A helix that mixes greasy side chains with lysines and arginines poses an awkward chemical problem, because a partner must cover hydrocarbon without stranding the charges beside it. Such a helix, together with neighbouring loops and strands, formed the site on the target, a putative acetyltransferase. All structures and outcomes described here were computed, and none was measured.

Target sequence: MLHRLRLAIRKIARSFYTKKVIKSAAKTGVGIKVNFKTVVNKNTTLGNNFNSNGLIIIGRGKVSIGDNFHCGLGCYIITENHNHKGEKIPYDSTYIVKDTVIGDNVWLGINVTILPGVTIGEGVIVQAGSVVVNDVPPLSIVGGHPAKVFSHRDAEHYFQLKDNKQFH

Starting minibinder sequence: QSVKEIILMAVVLAVVQVAKDSSSEPYDPDDPDDEDGYYYGFTEDDIKDLIKMAFEAAEELMKELEEEEEKEEKKKKKKK

Predicted starting complex, target first:
């Protein structure tokens, strides 16, 4: 009985968090699965099989996320900065807004931060705790602050799984 | 009876958990001091949605438990 109660609570929470994301986004695909508080903006587009354990999009910039996205807890996508090149120190009342593009089959580890204006290619893996400052080429495995490529997916293996639609 | 009480408790606990996660006040676009432009909290409609989802999940759980009881009774009849 106790384990069934725990499962029921998890189902309720997942359903609620998922509905909130679908209501908040501009567009979503099917199979959205949100397990913990996730905040998107009205300019966010999500693909099919979006999976989040806790992603917060900060700002009003456009965010496009492809199919089969997965992220761990504590992830952020920042889409705007205060303008330090304006008329006041440390910044003025204006903002610099930049768009974010994340391709298909991307996996973010826990506690990943993506800075404004980054494009992440398909099949990228971002190691836990990384800060992504620059664009990331497809199939790269990146880590650190700033995040740098330190490995790659095996391209033949990746495309074999993708072509056979073997997605989690 | 006892099953109904457990299911109702699950609904209450889920609502409490989500409410704890939504401690921030909603973004107010009419507030001139609210410059950050993002939303942390849950609206009244969000809470209504949560309650509806919790009751639907509780109903689903009750059906699963009833089906398991029917399977167990059928197994007992086959042993005789």
């Amino acid at each position: 009985m106790l384990h069934r109660l725990r499962l029921a609570i998890r189902k309720i929470a997942r359903s609620f968090y998922t509905k909130k994301v679908i209501k908040s986004a501009a567009k979503t695909g099917v199979g959205i699965k949100v397990n913990f508080k996730t905040v998107v903006n009205k300019n966010t587009t999500l693909g099919n099989n979006f999976n989040s354990n806790g992603l917060i999009i900060i700002g009003r910039g456009k965010v496009s996320i492809g199919d089969n996205f997965h992220c761990g807890l504590g992830c952020y996508i920042i889409t705007e900065n205060h303008n330090h090149k304006g008329e006041k120190i440390p910044y003025d009342s204006t903002y610099i807004v930049k768009d974010t593009v994340i391709g298909d089959n991307v996996w973010l580890g826990i506690n990943v931060t993506i800075l404004p204006g980054v494009t992440i290619g398909e099949g990228v893996i971002v190691q836990a705790g990384s800060v992504v400052v620059n664009d990331v080429p497809p199939l790269s495995i990146v880590g650190g602050h700033p995040a740098k490529v330190f490995s790659h997916r095996d391209a033949e293996h990746y495309f074999q799984l993708k072509d056979n639609k073997q997605f989690h | 009876q006892s099953v109904k009480e457990i299911i109702l408790m699950a609904v209450v606990l889920a609502v409490v958990q989500v409410a704890k996660d939504s401690s921030s006040e909603p973004y107010d676009p009419d507030d001139p001091d609210d410059e950050d432009g993002y939303y942390y909290g849950f609206t009244e409609d969000d809470i209504k949605d949560l309650i509806k989802m919790a009751f639907e999940a509780a109903e689903e759980l009750m059906k699963e438990l009833e089906e398991e009881e029917e399977k167990e009774e059928k197994k007992k009849k086959k042993k005789k």

The 80-residue binder had two helices joined by a long loop, and initially no reliably predicted placement on the target. Each trial mutated the best design so far, called the template.

Trial 1 combined Glu35His in the binder's loop with Asp46Asn in its second helix, and the modelled interface deteriorated. Both mutations removed negative charge, plausibly a disadvantage near a basic site, but neither design docked convincingly enough to show a cause.

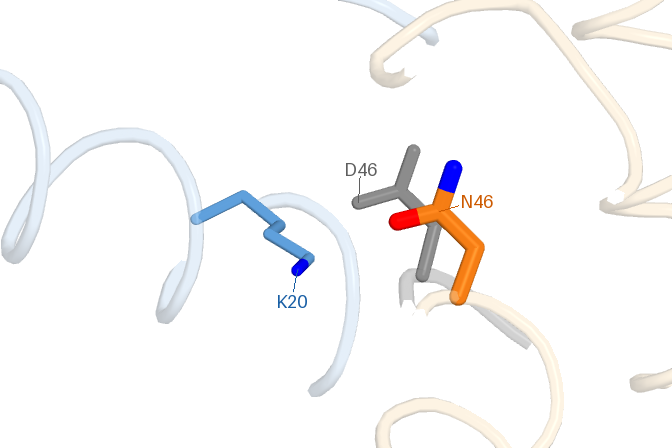
Asp46Asn near target Lys20, with the old binder laid onto the new pose; in close-ups the old side chain is gray, the new one orange and target residues blue. Throughout, dashed lines are the polar contacts of just the one model drawn; a bond that most other predictions lack is treated as absent in the text.

In trial 2, Ala14Val in the first helix and Leu50Phe in the second made the modelled interface worse. The added hydrophobic bulk produced no dependable binding mode, and the two effects could not be separated.

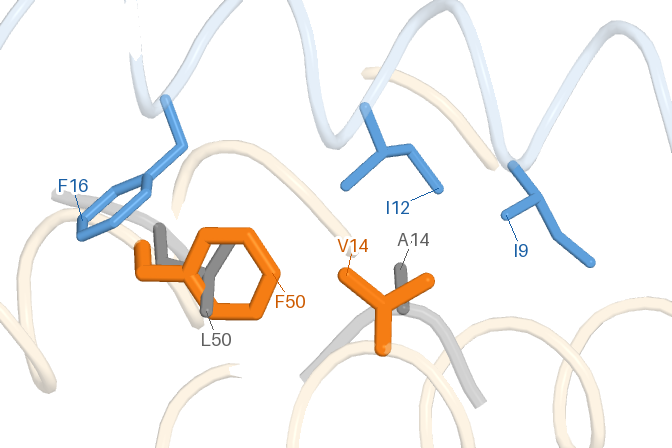
Ala14Val and Leu50Phe with target Ile9, Ile12 and Phe16.

Ala54Glu, in trial 3, caused the modelled interface to deteriorate. A small nonpolar residue in the second helix became a charged one that would be costly to bury, although no reliable contacts supported that explanation.

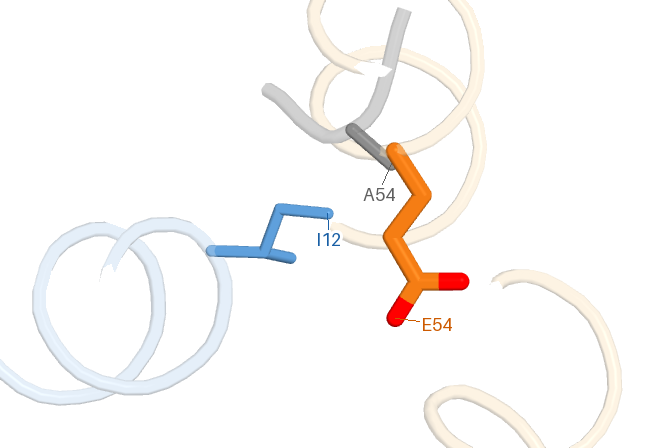
Ala54Glu beside target Ile12.

Trial 4 introduced Val18Tyr in the first helix and left the modelled interface essentially unchanged. Placement remained uncertain with the aromatic ring, and valine was retained.

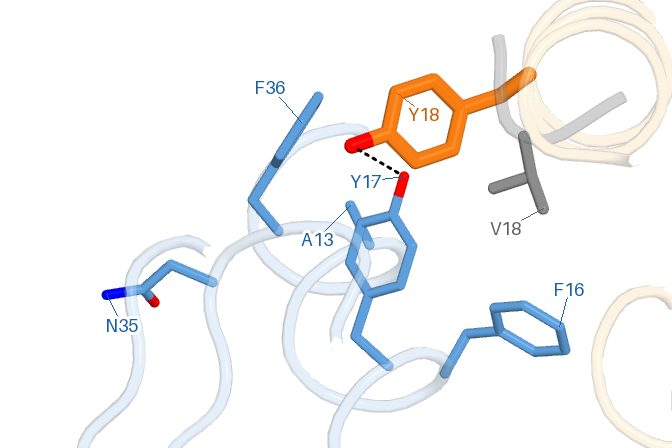
Val18Tyr with target Ala13, Phe16, Tyr17, Asn35 and Phe36.

With Leu50Tyr and Met53Phe in trial 5, the modelled interface deteriorated. Two rings on neighbouring turns of the second helix gave no settled pose, leaving the cause unresolved.

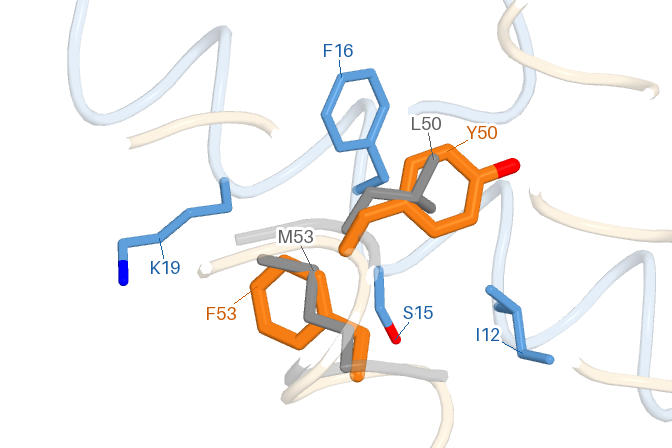
Leu50Tyr and Met53Phe with target Ile12, Ser15, Phe16 and Lys19.

Asp21Glu, in trial 6, made no appreciable difference to the modelled interface. It lengthened an acidic side chain in the first helix without establishing a binding mode, so the starting design remained the template.

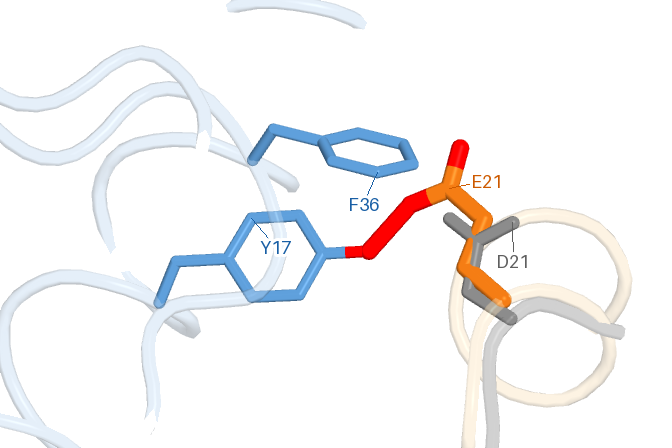
Asp21Glu near target Tyr17 and Phe36.

Trial 7 placed Ser24Lys in the loop, and the modelled interface improved greatly. A credible pose emerged, with Lys24 making a backbone hydrogen bond to target Lys37 and both binder helices lying against the target helix. That bond alone did not explain so large a gain; lysine may have favored a loop shape suited to docking. This design became the template.

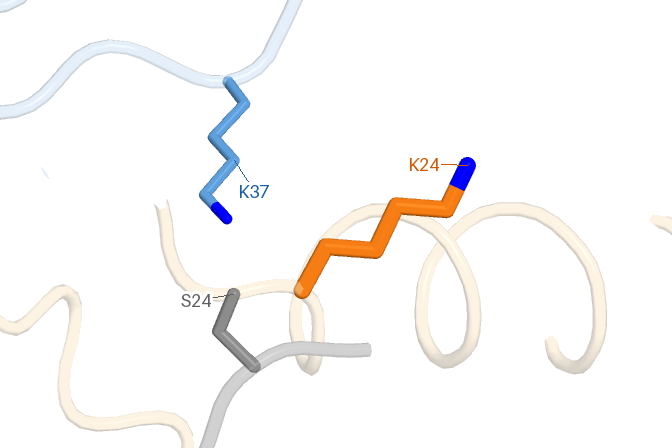
Ser24Lys beside target Lys37.

Tyr39His followed in trial 8, and the modelled interface deteriorated. This loop tyrosine had made no persistent target contact, and histidine only grazed target Val39. The contacts did not account for the loss, though the tyrosine may have supported the loop itself.

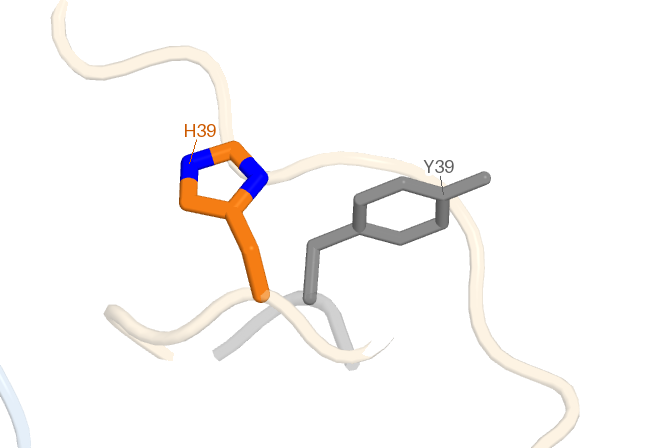
Tyr39His, with no target residue close enough to be drawn.

In trial 9, Val11Trp brought a severe deterioration of the modelled interface. Valine in the first helix had rested against target Ile12, whereas with tryptophan the binder lost its defined placement. The indole was probably too large for that space between the helices.

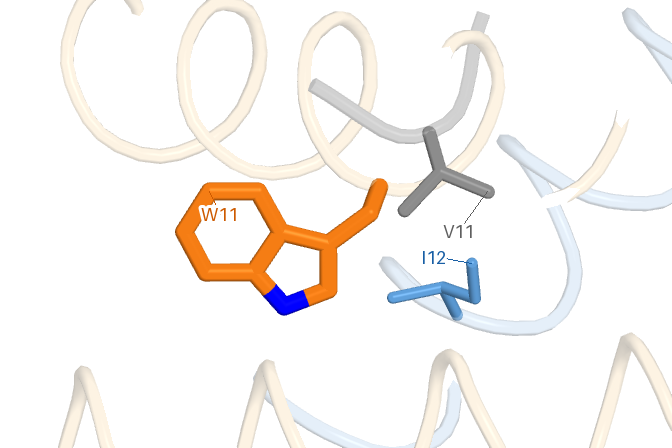
Val11Trp against target Ile12.

Trial 10 paired Ser22Arg in the first helix with Glu35Tyr in the loop, and the modelled interface deteriorated sharply. Serine had brushed target Phe16, Tyr17 and Lys37; arginine brushed only Lys37. Glutamate's hydrogen bond to target Tyr95 gave way to a marginal contact.

Elsewhere, binder Tyr38 gained a hydrogen bond to target Lys37 and binder Tyr40 met target Tyr17, but Ala10, Ala14 and Val18 lost their respective packing against target Leu5, Ile9 and Ala13. The new loop contacts apparently could not offset a loosened first helix.

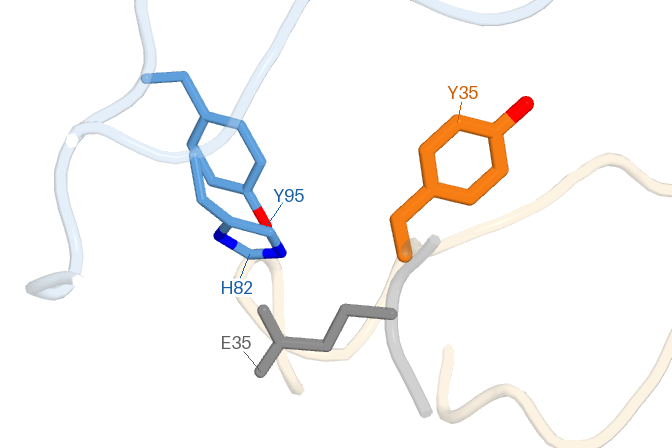
Glu35Tyr with target His82 and Tyr95.

Leu61Ser and Glu68Leu, both in the second helix, caused a large deterioration of the modelled interface in trial 11. Leu61 had lain against target Arg4 while Glu68 formed a salt bridge with it, and the mutant had no trustworthy pose. Arginine offers both a hydrocarbon stem and a charged tip, and losing either partner could have been responsible.

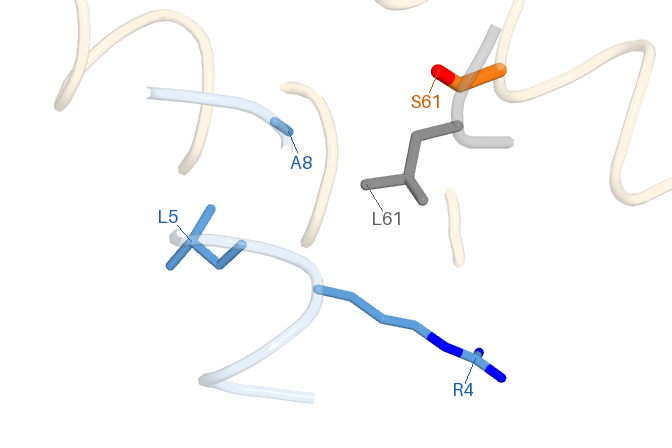
Leu61Ser with target Arg4, Leu5 and Ala8.

Under Ala10Leu and Glu68Asp in trial 12, the modelled interface deteriorated. Aspartate preserved the salt bridge to target Arg4, and leucine reached target Ile12 as well as Leu5. Binder Met9 and Leu13 gained contacts with target Leu5 and Ile9, but Ala14 moved from target Ile9 to Ile12, Val18 left target Ala13, and Lys24 lost its hydrogen bond. The larger leucine may have displaced the first helix, although it was not tested alone.

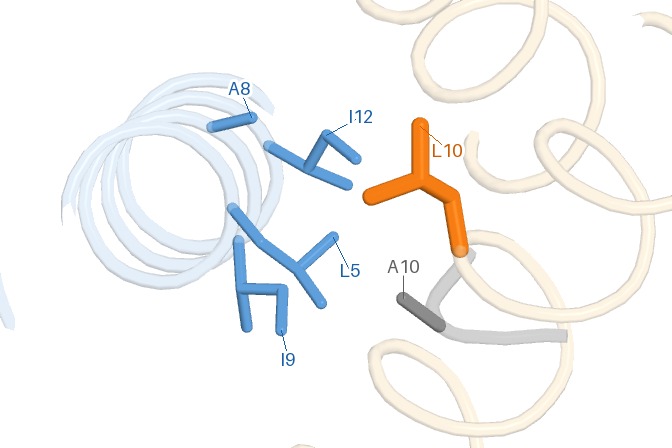
Ala10Leu with target Leu5, Ala8, Ile9 and Ile12, the old binder laid onto the new pose.

Trial 13 made the mutation Val18Ile, and the modelled interface improved. Both residues nestled against target Ala13, Phe16 and Tyr17, so the extra carbon probably filled the same hydrophobic patch more completely. The earlier tyrosine, tested without a stable pose, offered no direct comparison. Ile18 joined the template.

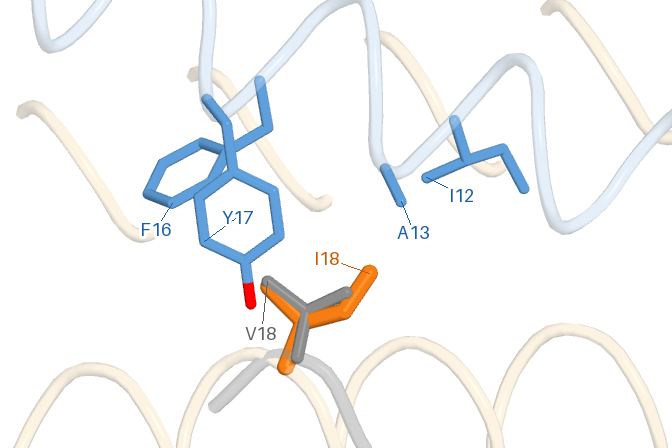
Val18Ile with target Ile12, Ala13, Phe16 and Tyr17.

After Leu50Met in trial 14, the modelled interface deteriorated markedly. Methionine still touched target Phe16, as leucine had, but along the second helix Asp46, Ala54 and Leu61 lost their respective packing against target Lys20, Ile12 and Leu5. Leucine's compact, branched shape seemed to seat the whole helix, a reading compatible with the earlier losses involving phenylalanine and tyrosine here.

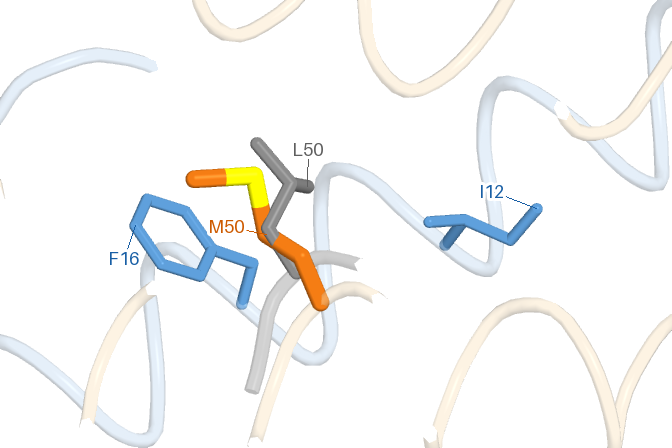
Leu50Met with target Ile12 and Phe16.

Trial 15 combined Asp21Glu with Met53Ile, and the modelled interface improved. Glu21 kept the backbone hydrogen bond to target Lys37 and added packing against Phe36 and Lys37. Ile53 retained methionine's contacts with target Ser15 and Phe16 but exchanged Lys19 for Ile12, a more natural partner for a branched hydrocarbon. Asp21Glu had been neutral before the binder docked, so neither mutation could be credited alone. Both entered the template.

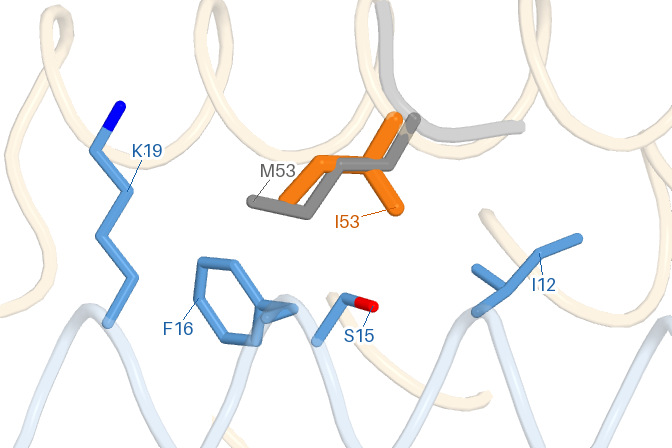
Met53Ile with target Ile12, Ser15, Phe16 and Lys19.

In trial 16, Ser22Ala and Tyr40His led the modelled interface to deteriorate. Alanine lost serine's faint contact with target Tyr17. Tyr40 had made a backbone hydrogen bond to target Lys20 and lain against Lys20, Lys37 and Val39, whereas histidine held no lasting contact.

The binder shifted: its Pro26, Tyr38 and Tyr39 met target Ile56, Arg60 and Val39, respectively, while Tyr38 lost its hydrogen bond to Lys37 and its packing on Lys37 and Val39. Tyr40 had probably anchored the loop, though the pairing left this uncertain.

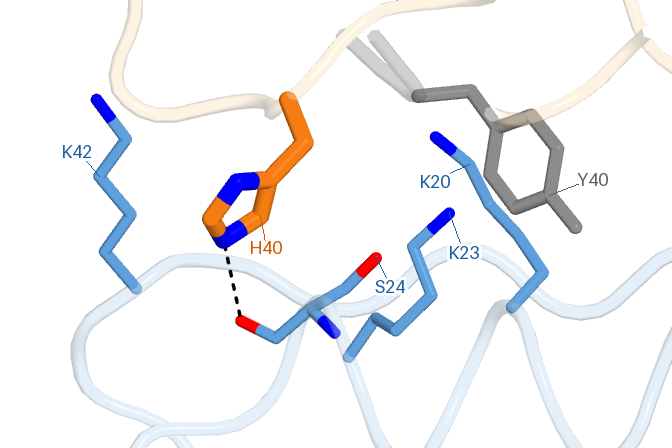
Tyr40His with target Lys20, Lys23, Ser24 and Lys42, the old binder laid onto the new pose.

The best design was the template from trial 15, carrying Val18Ile, Asp21Glu, Ser24Lys and Met53Ile. Its modelled interface was confidently predicted and greatly improved over the start.

Final sequence: QSVKEIILMAVVLAVVQIAKESSKEPYDPDDPDDEDGYYYGFTEDDIKDLIKIAFEAAEELMKELEEEEEKEEKKKKKKK

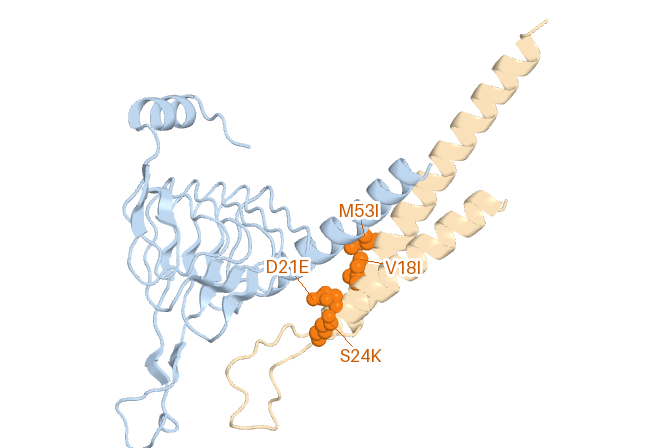
The final complex, with the target pale blue, the binder pale orange and side chains that differ from the start as orange spheres.

Overall, the predictions favored small or branched aliphatic residues along the target's hydrophobic stripe from Leu5 to Tyr17. Binder Ile7, Ala10 and Leu61 covered Leu5, Ala14 met Ile9, and Val11, Ile53, Ala54 and Ala57 surrounded Ile12. Binder Ile18, Phe42, Leu50 and Ile53 enclosed Phe16, with isoleucine preferred over valine at 18 and leucine over methionine at 50.

At the basic rim, the favored design presented acids: binder Asp46 to target Lys20 and Lys23, Asp49 to Lys19 and Lys23, Glu60 to Lys11, and Glu64 and Glu68 to Arg4. Target Lys37 was held by binder Glu21, Lys24, Tyr38 and Tyr40, with lysine at 24 giving the decisive gain and tyrosine preferred at 39. The predictions argued against tryptophan at 11 and glutamate at 54 and, less certainly because those mutations came in pairs, against enlarging Ala10 or Leu50, shrinking Tyr40, or removing the partners of target Arg4.